The target was an HPr domain-containing protein from Bacillota.

Target sequence: MKTVQVYLNSIQKVNSFSHELEQFDNDFDLVSGRYIVDAKSVMGIFSLDLNEPTTLNIHATDSEMGPILEAIKPYIVSEDPK

Starting antibody Fv, with heavy and light chains each numbered sequentially: VH: QVQLQESGPGLVKPSETLSLTCTVSGFSINLYVVHWVRQAPGKGLEWLGVINPLGTPVYNTPFTSRLTISVDTSKNQFSLKLSSVTAADTAVYYCARSVQFVFDHWGQGTLVTVSS VL: EIVLTQSPDFQSVTPKEKVTITCRASQSVGDGLHWYQQKPDQSPKLLIKHVSTLVSGIPSRFSGSGSGTDFTLTINSLEAEDAATYYCQQLDPDSSTFGQGTKLEIK

Modelled complex:
């Protein structure tokens, strides 16, 4: 599992982010404090507080990780969570 | 300050369409989901549905054939239309914002009476 | 669909007494259970979120407990202003249900 920070602070980002993840069969969790949602669920994403970066947990093997990180690279804002 | 305000006709004739607007201010409509809830006089709260900023709604099952929820982010407005109304649809209608899985703000509600 | 059943439907209560209202879910809701207070002609007001977290500005005499399917709202020293109807709510990203409500009146 790898953890990255993503910032999904617009309708366009949420929509495109969810669609990018749909091409992978892996499990993805968005985490904001105590709340965990399926990162492929647009309604779930909008249920979080999107004014701040959120944590994405990527459940993938080492060989799967590269393509996933490349697909979501535009949404990654920091790998050092604060 | 976060505010939601319902508006629309207070009286609707049977078989017609109930149409309401929720105007919001004090927050970015683009980042939140809004729910509609109603309460018949003397009765409990009934969840009607939710809509996300992309304009995708989810409806409570009994209402799927009659209910339309929509959003206009440029106007900071959410809309509800309920078709083929009867006296059973007489209620106070609320819009509510949810964030982090709670309704943290409600509108004041607007009473809609279905009567001839 | 998740059904929330509250008990009692109605209770006439004396000031300064402890009041307990229960909410039972037809299936587990985890900690996604919230409590609202509604006074006549007013919108519902959030009291307690996520089972037990007291919302800022709500008096400390209110508390919540429970887990899974069985939840309780407690008022530890009832005041006259607490006369209202109380609702439990389950909320998921794409669905919600409310309990039928519990009306408290002051004797």
């Amino acid at each position: 599992m790898k953890t990255v920070q993503v910032y999904l602070n617009s309708i366009q980002k949420v929509n495109s982010f969810s669609h990018e993840l749909e091409q992978f069969d892996n499990d993805f969790d968005l985490v904001s404090g105590r709340y965990i949602v399926d990162a492929k669920s647009v309604m779930g994403i909008f249920s979080l507080d999107l004014n701040e970066p959120t944590t994405l947990n990527i459940h993938a093997t080492d060989s799967e990780m590269g393509p996933i990180l490349e697909a979501i690279k535009p949404y990654i804002v920091s790998e050092d969570p604060k | 300050q976060v505010q939601l305000q319902e508006s629309g006709p207070g009286l609707v004739k049977p078989s017609e369409t109930l149409s309401l607007t929720c105007t919001v201010s004090g927050f970015s409509i683009n980042l939140y989901v809004v729910h509609w809830v109603r309460q018949a006089p003397g009765k409990g709260l009934e969840w009607l549905g939710v809509i996300n900023p992309l304009g995708t709604p989810v409806y409570n099952t009994p209402f799927t054939s009659r209910l339309t929820i929509s959003v206009d982010t440029s106007k900071n407005q959410f809309s509800l239309k309920l078709s083929s109304v009867t006296a059973a649809d007489t209620a106070v209608y609320y819009c509510a914002r949810s964030v982090q899985f709670v309704f943290d703000h409600w509108g004041q509600g607007t009473l809609v009476t279905v009567s001839s | 669909e998740i059904v929330l059943t509250q008990s009692p439907d109605f209770q006439s209560v004396t000031p300064k007494e402890k009041v307990t209202i229960t909410c039972r879910a037809s299936q587990s809701v985890g900690d996604g259970l919230h409590w609202y207070q509604q006074k006549p002609d007013q919108s519902p007001k959030l009291l307690i979120k996520h089972v037990s977290t007291l919302v800022s500005g709500i008096p400390s005499r209110f508390s919540g407990s429970g887990s899974g399917t069985d939840f309780t709202l407690t008022i530890n020293s009832l005041e006259a202003e607490d006369a209202a109807t109380y609702y439990c709510q389950q909320l998921d990203p794409d669905s919600s249900t409310f309990g039928q409500g519990t009306k408290l009146e002051i004797k």

Every structure and outcome here was predicted by computer, and none was measured in an assay.

Round 1 changed CDR-H1: should the binder carry heavy L31F, its affinity was predicted to fall. Heavy Leu31 had rested against target Asn9 and Ser10, whereas phenylalanine kept only Asn9. The neighbouring hydrogen bond from heavy Tyr32 to target Asn51 also disappeared, suggesting that the bulky ring disturbed the loop's fit. The starting design remained the parent, the best so far and the base for the next change.

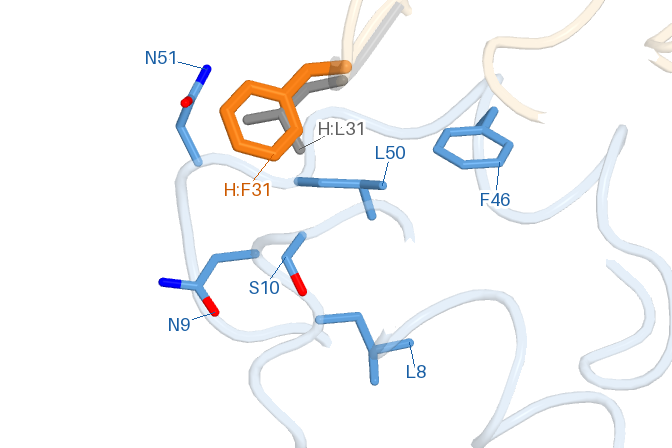
Heavy L31F, with the old side chain in gray, the new one in orange, and target residues including Asn9, Ser10 and Asn51 in blue. Dashes in these pictures mark polar contacts in a single prediction; only those that persist from model to model count as bonds in the text.

In round 2, the heavy F101Y variant was predicted to bind less strongly than the parent. Either ring at this CDR-H3 position lay against target Tyr35, Val37 and Ser47, so the contacts did not explain the drop. One possibility was that tyrosine's hydroxyl became partly buried without a good hydrogen-bond partner.

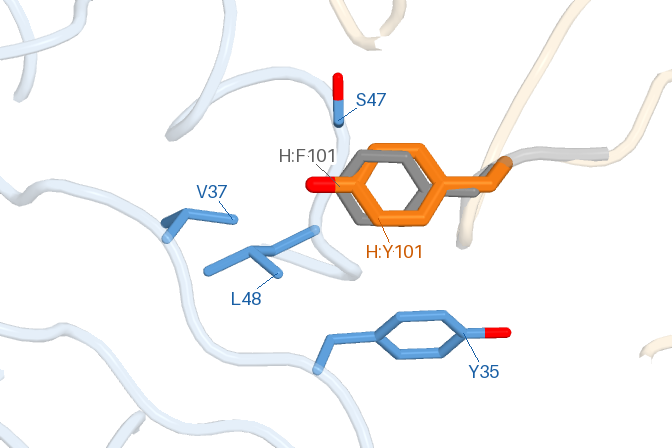
Heavy F101Y beside target Tyr35, Val37, Ser47 and Leu48.

With heavy F101I installed in round 3, the design was modelled as an inferior binder. Isoleucine kept target Tyr35 and Ser47 but missed Val37. Elsewhere, heavy Asn52 lost target Phe46, heavy Leu54 lost target Val42, and heavy Gln100 lost target Asp49. Taken with the tyrosine result, this suggested a site suited to a flat, entirely nonpolar ring. Heavy Phe101 stayed.

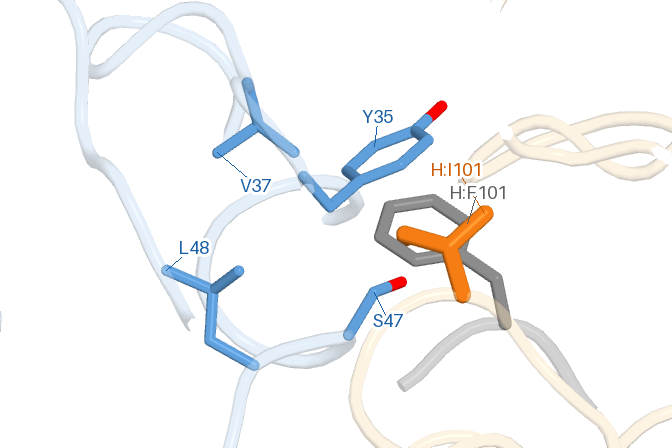
Heavy F101I with target Tyr35, Val37, Ser47 and Leu48.

Round 4 moved to CDR-H2, where heavy V58W was expected to lower affinity. Valine had only grazed target Met43, while tryptophan made fuller contact with it. That extra contact brought no benefit, perhaps because such a large ring was awkward to accommodate, and the parent kept its valine.

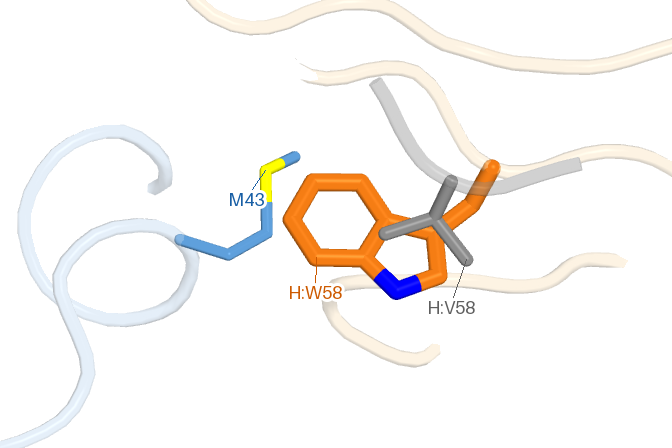
Heavy V58W next to target Met43.

The light P93H variant of round 5 was predicted to bind far less strongly and was set aside. In CDR-L3, proline had nestled against Met43 and Gly44 on a target helix. Histidine left both and met target Val37 instead. Glycine's lack of a side chain allows a close approach, which the compact proline probably used better than a larger, polar ring could. Proline may also have held the loop in shape.

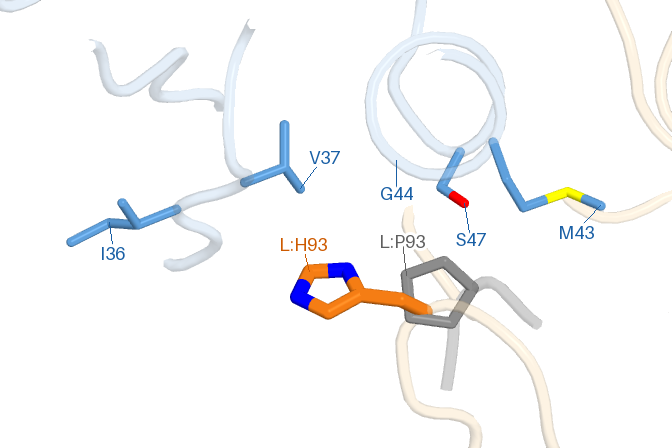
Light P93H among target residues including Val37, Met43 and Gly44.

With heavy L54T in place for round 6, the prediction was for a roughly equivalent binder. The CDR-H2 leucine had spanned target Ile11, Asn15, Val42 and Phe46, while the shorter threonine reached only Ile11 and Phe46. The contacts it gave up therefore seemed dispensable. With no clear gain, leucine was retained.

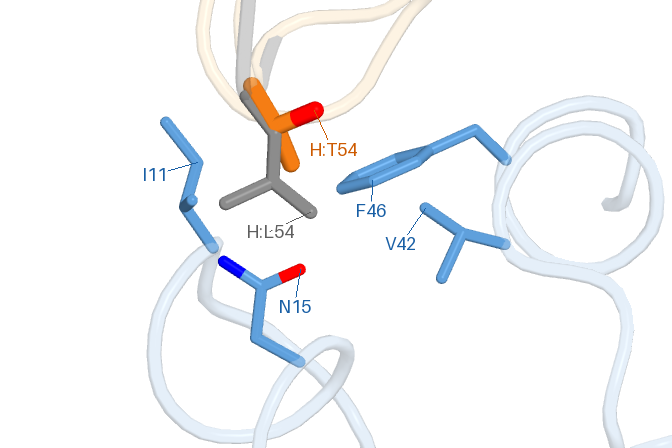
Heavy L54T facing target Ile11, Asn15, Val42 and Phe46.

Round 7 returned to CDR-H1: should the binder carry heavy V33L, its affinity was predicted to rise. Valine had touched only target Phe46, but leucine extended to Met43 and Ser47 as well. These target residues lay along one face of a helix, and the longer nonpolar side chain plausibly filled space that valine had left open. This variant became the parent.

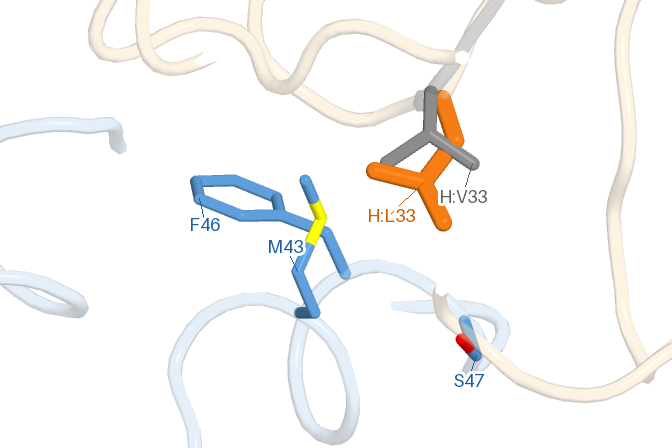
Heavy V33L alongside target Met43, Phe46 and Ser47.

In round 8, the heavy N52L variant was computed to bind far less strongly and was dropped. In CDR-H2, asparagine had sat against target Met43 and Phe46, which might seem natural partners for leucine. The variant could not be placed reliably on the target, however, so its contacts offered no explanation. Asparagine's amide often supports loop shape through hydrogen bonds, and it may have done so here.

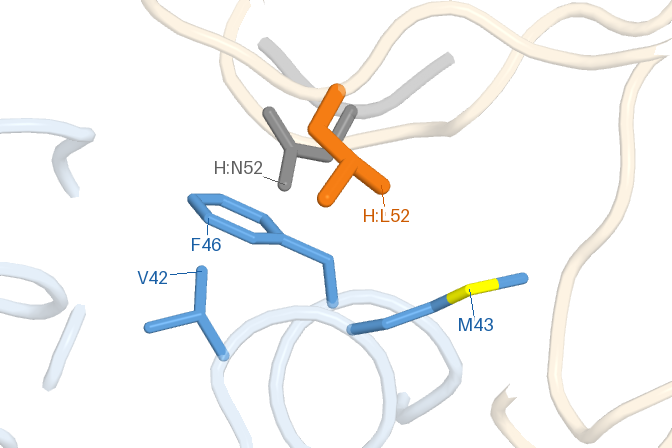
Heavy N52L with target Val42, Met43 and Phe46.

With heavy V99L installed in round 9, the design was modelled as a superior binder. Both side chains at this CDR-H3 position leaned on target Asp49, while neighbouring heavy Gln100 lost its own contact with that residue. Leucine's longer reach may have given a snugger fit, though the contacts alone did not account for the gain. The new parent carried heavy V33L+V99L.

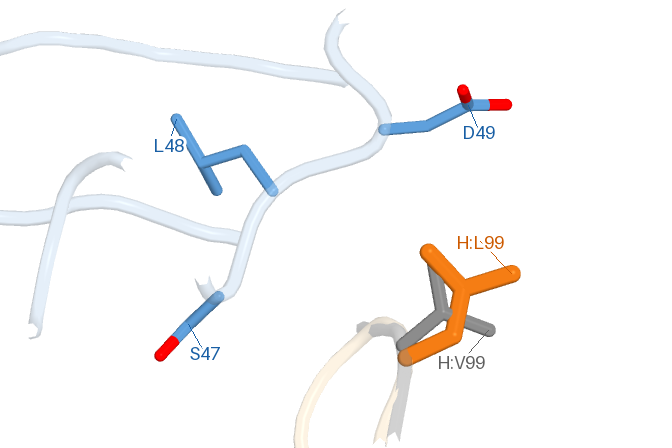
Heavy V99L near target Ser47, Leu48 and Asp49.

Round 10 combined heavy Y32N+P53L+P57Q+L99M, and predicted affinity fell sharply. Asparagine at heavy 32 lost tyrosine's hydrogen bond to target Asn51. Leucine at heavy 53 kept target Ile11 but gave up Phe46, and glutamine at heavy 57 lost proline's glancing touch on target Met43. Methionine at heavy 99 still met target Asp49, while the unchanged heavy Leu33 slipped off target Ser47. Replacing two prolines could have loosened CDR-H2, but no single change could be blamed, and none was kept.

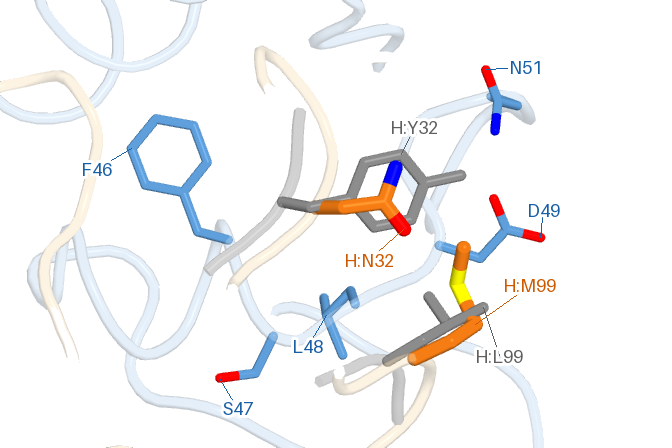
Heavy Y32N+L99M with target residues including Phe46, Asp49 and Asn51.

The heavy P53A variant of round 11 was expected to bind far less strongly. Alanine preserved proline's contacts with target Ile11 and Phe46, and only the contact between heavy Leu54 and target Val42 vanished. Losing Val42 had been tolerated in round 6, so it seemed a poor explanation. More likely, proline's constrained backbone helped to shape CDR-H2 for this surface. Heavy Pro53 stayed.

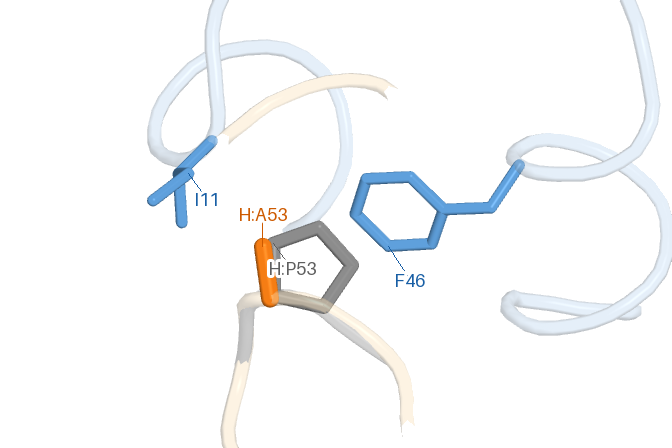
Heavy P53A beside target Ile11 and Phe46.

With heavy N30D introduced in round 12, the design was predicted to be about as good a binder as the parent, which stood unchanged. Asparagine and aspartate are similar in shape, and each lay against target Ile11 from CDR-H1. The added negative charge apparently mattered little there.

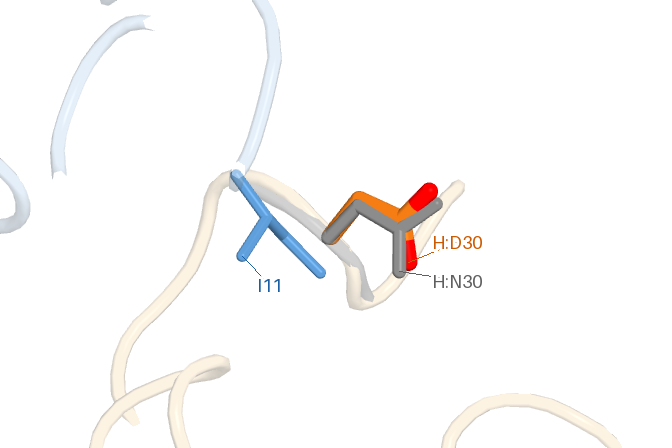
Heavy N30D next to target Ile11.

In round 13, should the binder carry heavy L33M, its affinity was expected to hold roughly steady. In this parent, leucine contacted target Phe46 and Ser47, and methionine added Met43. Either of these longer nonpolar side chains seemed able to fill the space, with no clear reward for reaching Met43 itself. Leucine was kept.

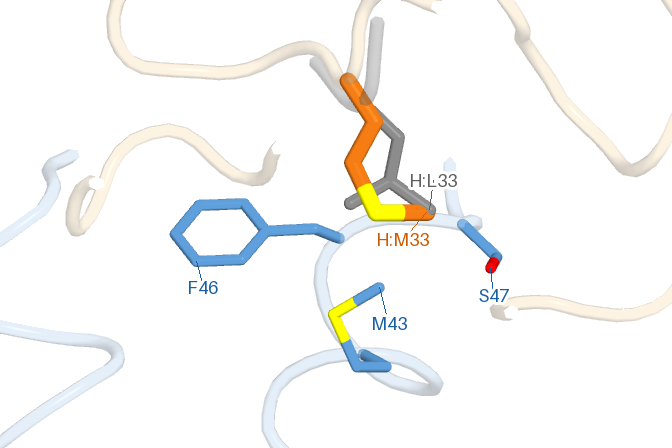
Heavy L33M alongside target Met43, Phe46 and Ser47.

The heavy V58S variant of round 14 was predicted to bind about as strongly as the parent and was not adopted. Valine by now rested against target Met43, whereas serine only brushed it. Alongside the tryptophan result, this suggested that the position contributed little through that contact and tolerated shrinking better than added bulk.

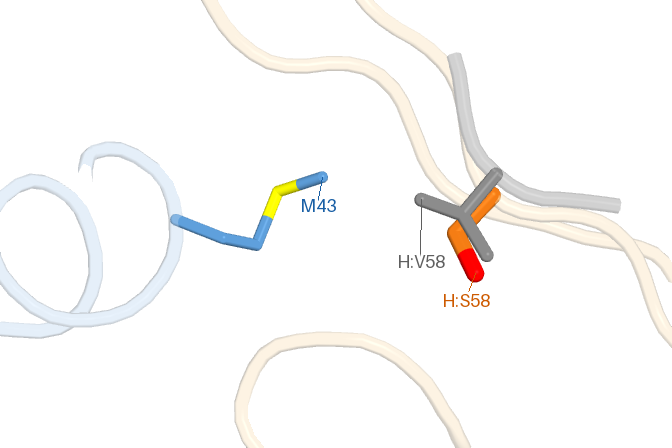
Heavy V58S near target Met43.

With heavy N30D+V34W+V58S and light V51A installed in round 15, the design was modelled as a superior binder. Heavy Asp30 kept the contact with target Ile11, and heavy Ser58 again eased away from target Met43. Neither heavy position 34 in CDR-H1 nor light position 51 in CDR-L2 touched the target consistently, before or after. Heavy Thr73, in the framework, newly reached target Ile11.

Heavy N30D and V58S had each been about neutral alone, so the gain may have come from the other two changes or from the combination, perhaps through a shift in how the loops sat. No variant isolated the cause, and all four changes were carried forward.

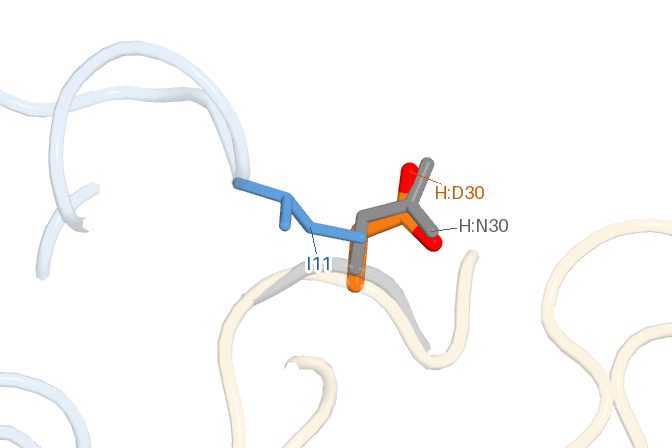
Heavy N30D, one of this round's changes, with target Ile11.

The best design overall was that of round 15, carrying heavy N30D+V33L+V34W+V58S+V99L and light V51A. It was predicted to bind far better than the starting design, and its interface was modelled with confidence.

Final sequence: VH: QVQLQESGPGLVKPSETLSLTCTVSGFSIDLYLWHWVRQAPGKGLEWLGVINPLGTPSYNTPFTSRLTISVDTSKNQFSLKLSSVTAADTAVYYCARSLQFVFDHWGQGTLVTVSS VL: EIVLTQSPDFQSVTPKEKVTITCRASQSVGDGLHWYQQKPDQSPKLLIKHASTLVSGIPSRFSGSGSGTDFTLTINSLEAEDAATYYCQQLDPDSSTFGQGTKLEIK

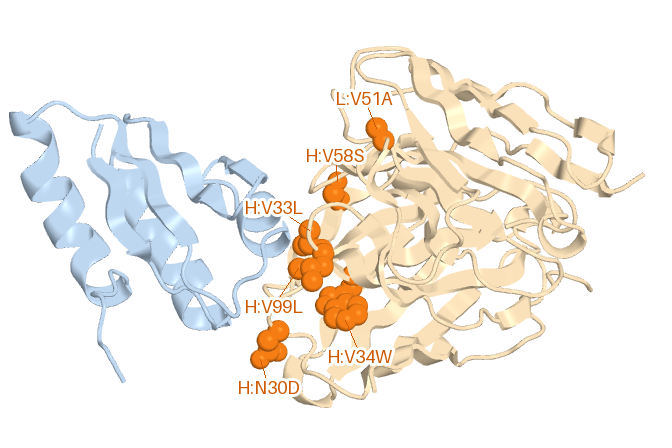
The whole final complex, with the target in pale blue, the binder in pale orange, and side chains that differ from the start as orange spheres.

Against this target, the predictions favored close, largely nonpolar packing over the helical surface formed by target Ile11, Met43, Gly44, Phe46 and Ser47. That meant leucine or methionine over valine at heavy 33, and leucine over valine at heavy 99, beside target Asp49. Heavy 101 did best as phenylalanine, bridging to target Tyr35 and Val37. Heavy Asn52, heavy Pro53 and light Pro93 looked especially worth preserving, possibly for loop shape as much as for contact.

Polar links completed the modelled interface: heavy Tyr32 hydrogen-bonded to target Asn51, light His50 to target Tyr35, and the heavy Gln100 backbone to that of target Ser47, while light Asp31 formed a salt bridge with target Arg34. None of these binder residues was changed on its own, so their individual worth remained uncertain.

The predictions left room for aspartate at heavy 30 and for small polar side chains at heavy 54 and 58. They argued against bulky aromatics at heavy 31 and 58, against adding a hydroxyl or removing the ring at heavy 101, and against replacing heavy Asn52 with leucine simply because the target surface opposite was hydrophobic.